Researcher: The target is an SCP domain-containing protein from Lithodesmiaceae: MMTLSEHLVRPSESNMNDNFSPRSKSLPGTWYYSSNHILINDERVERKISPLTRRRDLDEKAREQAEMMANDQKLYYEDPNILTENLSPSHRWLGENVARGKSIRHVHAKLMESTADRANIIDNRFNFMGIGTARGKDGKLYICQLFLG

The starting design is a 94-residue minibinder: PLRVNRRRFDEDDADRRRSTPAEDARDERRAFGIVSLAIEPIVTPYFAGLLPGGTLADVREALHRMVDKHLAAAASRAELKRRADDLLAEFARR

The two are predicted to dock like this:
């Protein structure tokens, strides 16, 4: 009998290098089952665009950005040179969405309603993504989405 | 040269349409379903095959943090935290 858990791991998105280690400060759950990564790739697959590969290094950069914005209660972009610093091989395309709202799903739905706001999510020039979120003292969710191609 | 595209979205900006209570409830139910399905796959590998470097409390904290990051409604968060706690207790007794 196959459990529900066996259907949640997408083979193309499975990151076997993100070690399920009890000593990890970022436990596998946050890396493995982020609803934002799933929502983005569902939109792409629905449009016959290749799903993005989730990268731990991009997730870490996105998390740091979201935490800074949540602490400052302000949206802002990061310097592209900082975002790509120490990343493996050179890339030609970088996308950065920064957002704030009540929930991941609500923000995602709103981004997809606008042609301009969904542009990075459905751009076929990207190959990789990273997602970070943080809740501010204002009760709002701060989100950073990075795209690299 | 690196080509960059940036988008900013703030739900509180005056030019964006407010969601309705019905839309929010639908969105919350969908998020609840996705996160709910994620709890067991996280717990099962931890107990089934890995030598722990952290504690059960570390796993619980991470699951609770995941719930808090993805769900807006306090009642929804409380429900999934209870389900996560129940699952962890079940595995600890095995």

How does it sit on the target?

Modeller: Its placement is too uncertain to assign contacts. All structures and outcomes here are computed predictions of binding, with nothing measured.

Researcher: What does the binder mutation Ala31 to Asp do, in the first helix?

Modeller: It ranks about level with the start and is not kept. A methyl side chain becomes an acid, but without a reliable pose its surroundings are unknown.

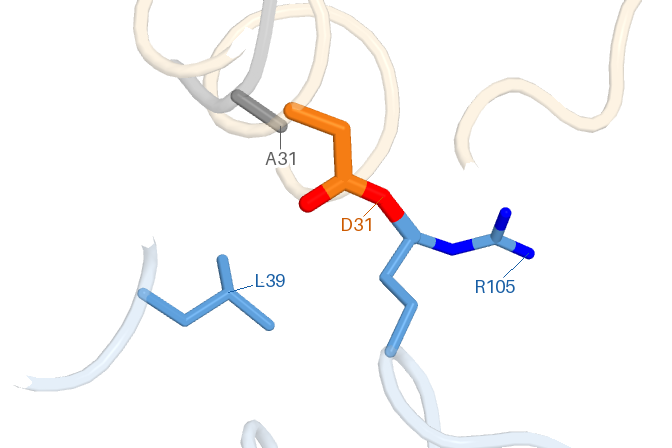
Ala31 to Asp near target Leu39 and Arg105, with the old binder laid onto the new pose, the old side chain gray, the new orange and target residues blue. In every panel, a dashed line is a polar contact in that particular model; a bond that most other predictions lack is treated as absent in the text.

Researcher: And Arg6 to His, in the binder's strand?

Modeller: That underperforms the start in silico. A long cation gives way to a shorter, mostly neutral ring, though neither version has dependable contacts to explain the drop.

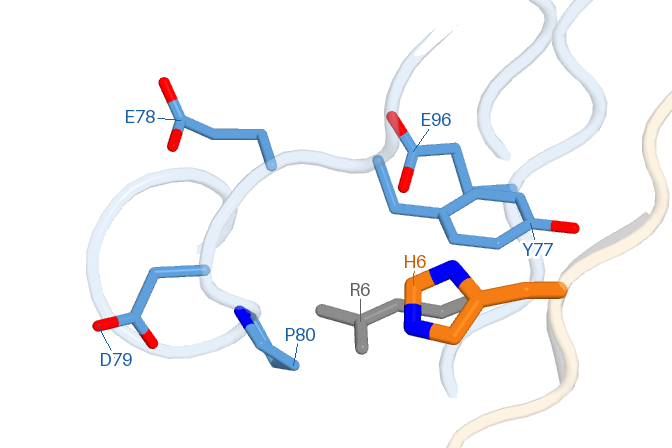
Arg6 to His, with target Tyr77, Glu78, Pro80 and Glu96.

Researcher: What about Asn5 to Gln in the strand, with Gly54 to Phe in a loop?

Modeller: The pair underperforms. It lengthens an amide and adds an aromatic ring, but placement stays uncertain and neither mutation can be blamed alone.

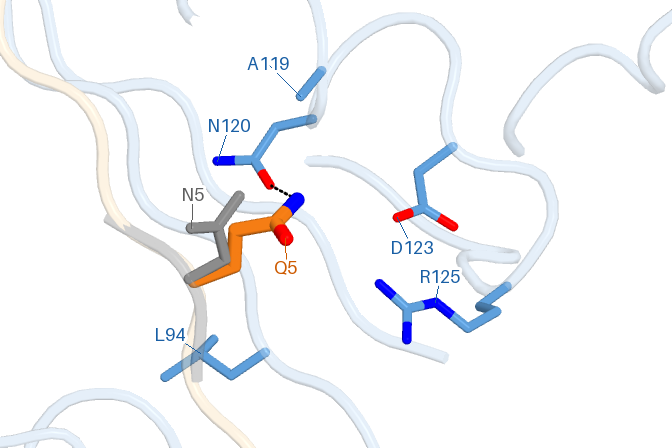
Asn5 to Gln, with target Leu94, Ala119 and Asn120.

Researcher: Leu2 to Met and Glu11 to Leu, both in loops?

Modeller: This step also underperforms the start. One hydrophobic residue replaces another and a negative charge disappears, with no settled pose to show which matters.

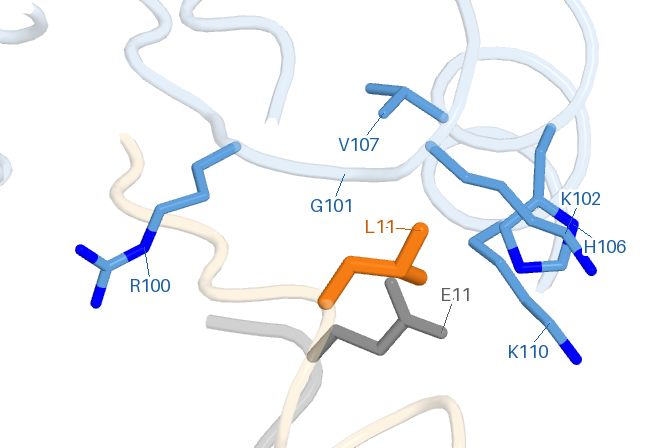
Glu11 to Leu, with target Arg100, Lys102 and Lys110.

Researcher: How does Gly54 to Glu fare?

Modeller: It underperforms in silico, so the start remains the working design. The loop gains charge and probably loses flexibility, but its contacts are unresolved.

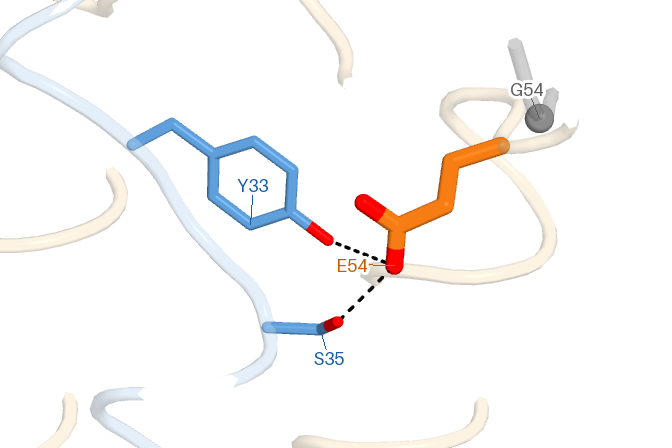
Gly54 to Glu near target Tyr33 and Ser35, with the old binder overlaid on the new pose.

Researcher: And Pro45 to Leu in the first helix, with Gly54 to Phe?

Modeller: Together they outperform the start by a large margin in silico and become the working design. A well-defined pose appears, with Phe54 against target Phe20, Lys25, Ser26 and Leu27. Leu45 has no consistent partner here, though replacing proline may steady the helix. Since Phe54 also featured in an underperforming pair, its packing may need that steadier helix or the retained Asn5. Neither mutation earns sole credit.

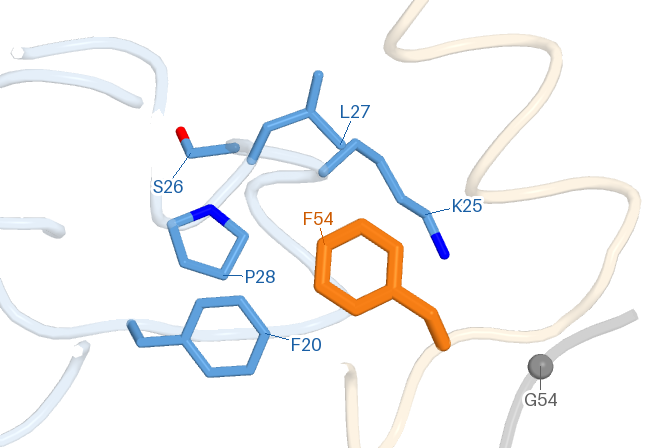
Gly54 to Phe near target Phe20, Lys25, Ser26 and Leu27, with the old binder overlaid on the new pose.

Researcher: What comes of Ala62 to Gln, in the second helix?

Modeller: It outperforms the working design and is carried forward. Alanine touches only target Leu27. Glutamine keeps that contact, lies against target Lys25 and hydrogen-bonds to its backbone, so its reach and polar tip probably suit this loop. Elsewhere, binder Glu11 and Ser19 gain contacts with target Lys102, while binder Val35 leaves target Tyr33.

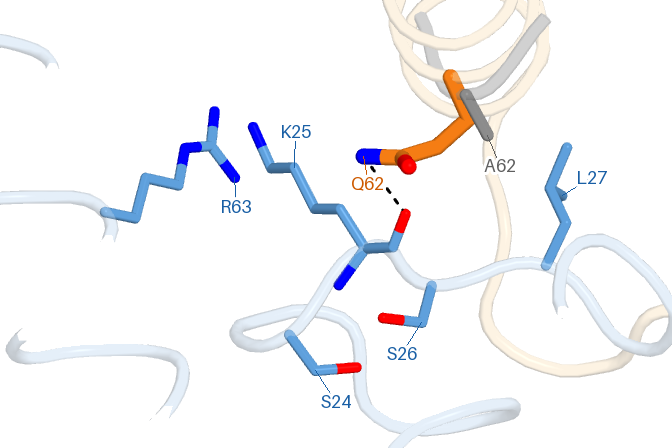
Ala62 to Gln, with target Lys25 and Leu27.

Researcher: Ile34 to Glu, in the first helix?

Modeller: The result is about even, and Ile34 stays. Packing against target Tyr33 is exchanged for a salt bridge to target Arg105, plausibly a trade of similar value.

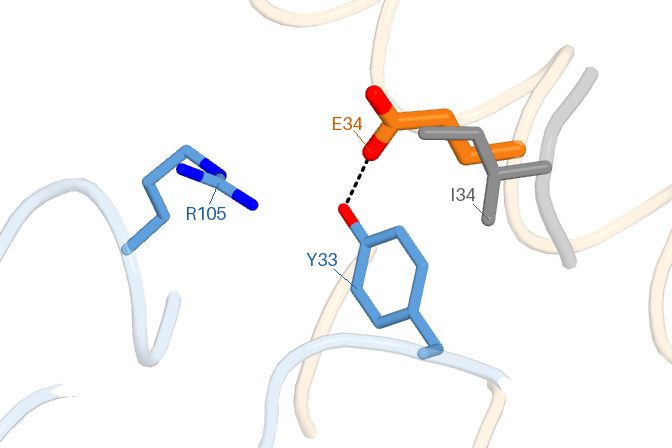
Ile34 to Glu, with target Tyr33 and Arg105.

Researcher: What about Arg6 to Trp, with Asp58 to Glu in the second helix?

Modeller: In silico, that combination underperforms. Tryptophan preserves packing with target Tyr77 and Pro80 and reaches Glu96, but loses arginine's hydrogen bond to the target Glu78 backbone. Either acid at binder position 58 pairs with target Lys25, although binder Gln62 stops packing there. The lost hydrogen bond may matter, but the mutations are not separated.

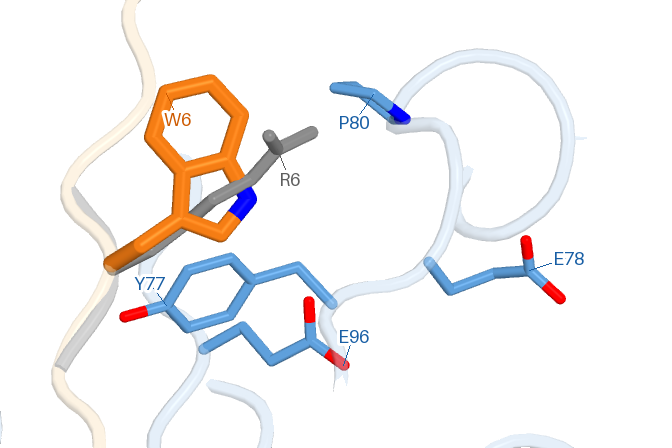
Arg6 to Trp, with target Tyr77, Glu78, Pro80 and Glu96.

Researcher: And Glu11 to Asp, just past the strand?

Modeller: It makes little difference and is not kept. The shorter acid retains the backbone bond to target Arg100 but gives up the contacts with Lys102, including a salt bridge. A new hydrogen bond to target His106 may compensate.

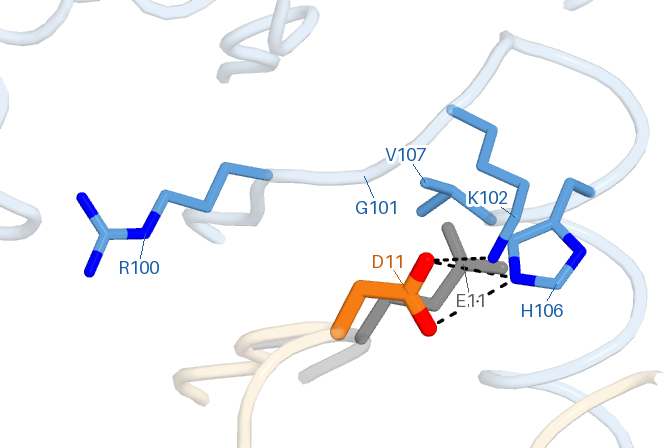
Glu11 to Asp, with target Arg100, Lys102 and His106.

Researcher: How does Arg3 to Trp do, early in the strand?

Modeller: It roughly ties, so Arg3 remains. Tryptophan removes a positive charge beside target Arg92 and extends packing from target Trp93 to Arg125 and Phe126. Both versions pair their backbone with target Arg92 and Leu94, which may count for more than the side chain.

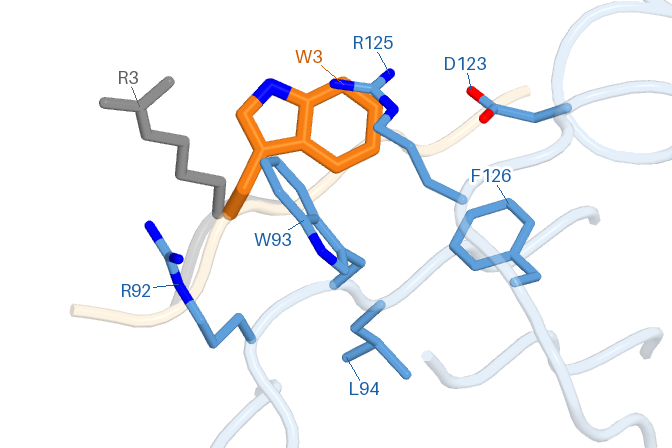
Arg3 to Trp, with target Arg92, Trp93, Arg125 and Phe126.

Researcher: Arg16 to Trp and Arg17 to Glu, in the loop after the strand?

Modeller: They underperform the working design. Trp16 rests against target Lys110 and Ser114, but arginine's salt bridge to Asp117 and hydrogen bond to the Lys110 backbone disappear. Glu17 keeps its position's backbone bond to target Lys110 and removes a like-charge pairing. Losing Arg16's polar contacts may outweigh that relief, though neither mutation appears alone.

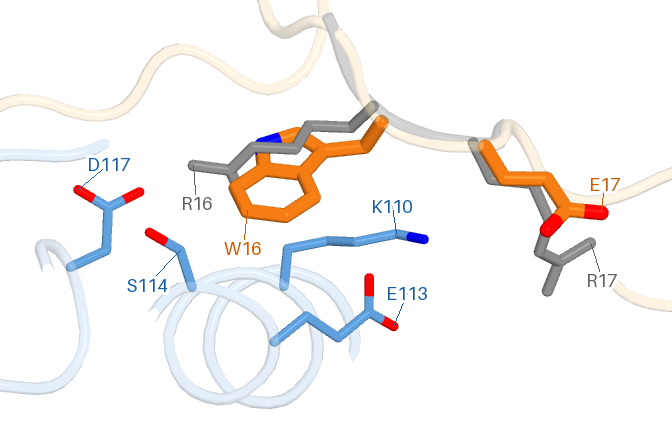
Arg16 to Trp and Arg17 to Glu, with target Lys110, Ser114 and Asp117.

Researcher: What happens with Asp10 to Gln, in the strand?

Modeller: It underperforms by a wide margin in silico. Aspartate forms a salt bridge with target Arg100. Glutamine still touches that arginine and hydrogen-bonds to it, but is neutral, which suggests the negative charge is what this site needs.

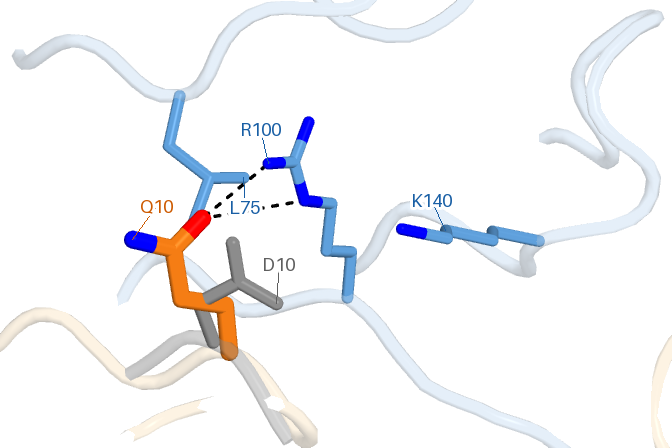
Asp10 to Gln, with target Leu75, Arg100 and Lys140.

Researcher: And Phe54 to Gly with Gln62 to Ser?

Modeller: This variant underperforms. Neither smaller residue holds on to the target loop from Lys25 to Leu27, the binder shifts, and its Asp58 loses the salt bridge to target Lys25. The larger side chains seem to anchor this region, although their shares are unclear.

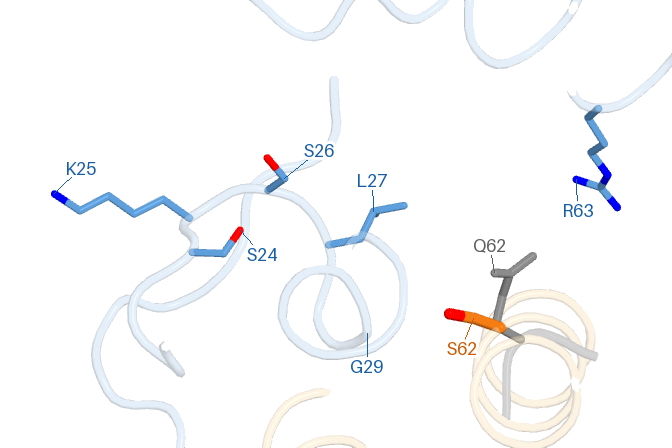
Gln62 to Ser, with target Lys25, Ser26 and Leu27.

Researcher: Lys69 to Glu, in the second helix?

Modeller: The charge reversal outperforms in silico and joins the working design. Both residues make a backbone hydrogen bond with target Ile104 and lie against Ile104 and Thr133. Glutamate adds a hydrogen bond to target Thr133, whose hydroxyl suits a carboxylate. That may explain the gain, even as binder Gln62 loses its packing with target Lys25.

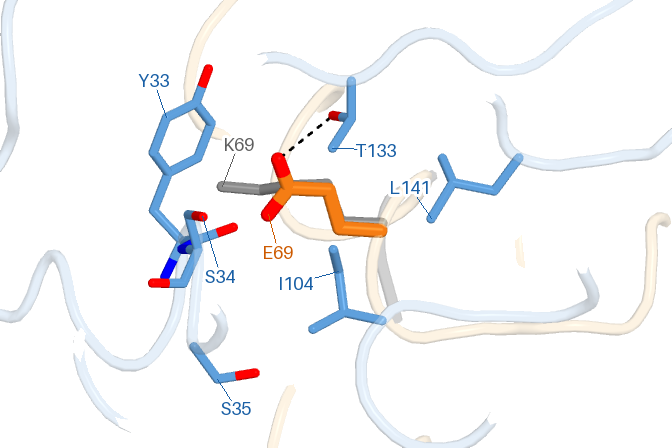
Lys69 to Glu, with target Ile104 and Thr133.

Researcher: What about Glu11 to Tyr, with Ala38 to Thr in the first helix?

Modeller: The two underperform together. Tyrosine keeps the backbone bond to target Arg100 but leaves Gly101 and Lys102 for Val107, Lys110 and Leu111, hydrogen-bonding to Asp117. Meanwhile binder Arg16 loses its bridge to that aspartate, and binder Phe9 loses contact with target Lys110. Position 38 goes from grazing target Tyr32 to resting against Tyr33. The new ring may displace useful neighbours, but threonine could also contribute.

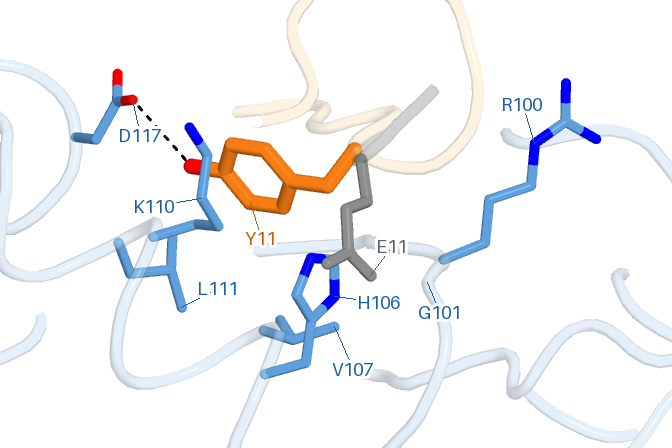
Glu11 to Tyr, with target Val107, Lys110, Leu111 and Asp117.

Researcher: And Arg65 to Gln, in the second helix?

Modeller: The ranking is essentially unchanged, and Arg65 stays. Glutamine removes a positive charge near target Arg63 but only brushes Arg63 and Thr133, so any repulsion there appears to cost little.

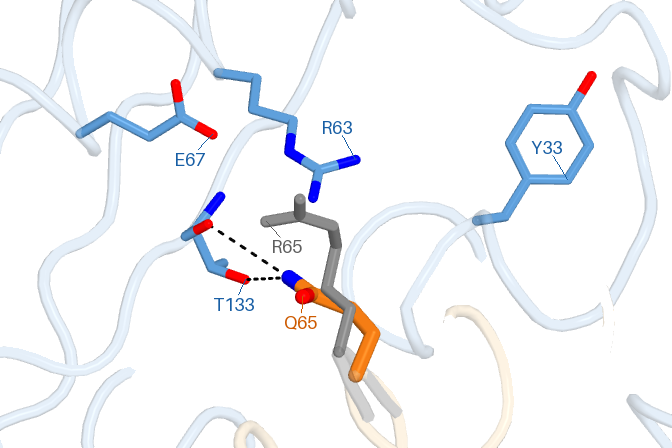
Arg65 to Gln, with target Arg63 and Thr133.

Researcher: Which design ranks highest overall?

Modeller: The one carrying Pro45 to Leu, Gly54 to Phe, Ala62 to Gln and Lys69 to Glu: PLRVNRRRFDEDDADRRRSTPAEDARDERRAFGIVSLAIEPIVTLYFAGLLPGFTLADVREQLHRMVDEHLAAAASRAELKRRADDLLAEFARR

It far outperforms the start in silico and has a confidently predicted interface.

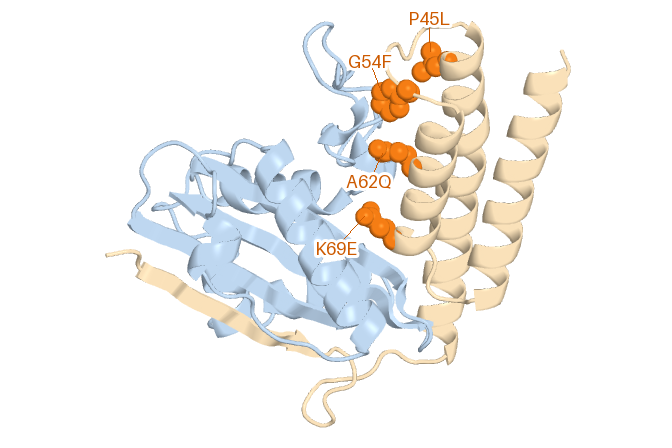
The final complex, with the target pale blue, the binder pale orange and side chains that differ from the start as orange spheres.

Researcher: What does this target want from a binder?

Modeller: The predictions favor a binder strand whose backbone, at alternate positions from 3 to 11, pairs with the target from Arg92 to Arg100, with binder Phe9 against target Ala99, Val107 and Leu111. The clearest side-chain preference is an acid at binder position 10, facing target Arg100. Less directly, they favor either acid at 11, arginine at 6 for the target Glu78 backbone, and arginine at 16 for target Asp117.

Beyond the strand, they favor binder Leu45, Phe54 and Gln62 together, offering nonpolar bulk and a long amide to the target's Lys25 to Pro28 loop, plus glutamate at 69 for target Thr133. Binder positions 3, 34 and 65 tolerate the substitutions tried. The main thing to avoid is neutralizing Asp10. Paired mutations also argue against shrinking 54 and 62, or trading the charged residues at 6, 11 and 16 for bulky hydrophobic ones.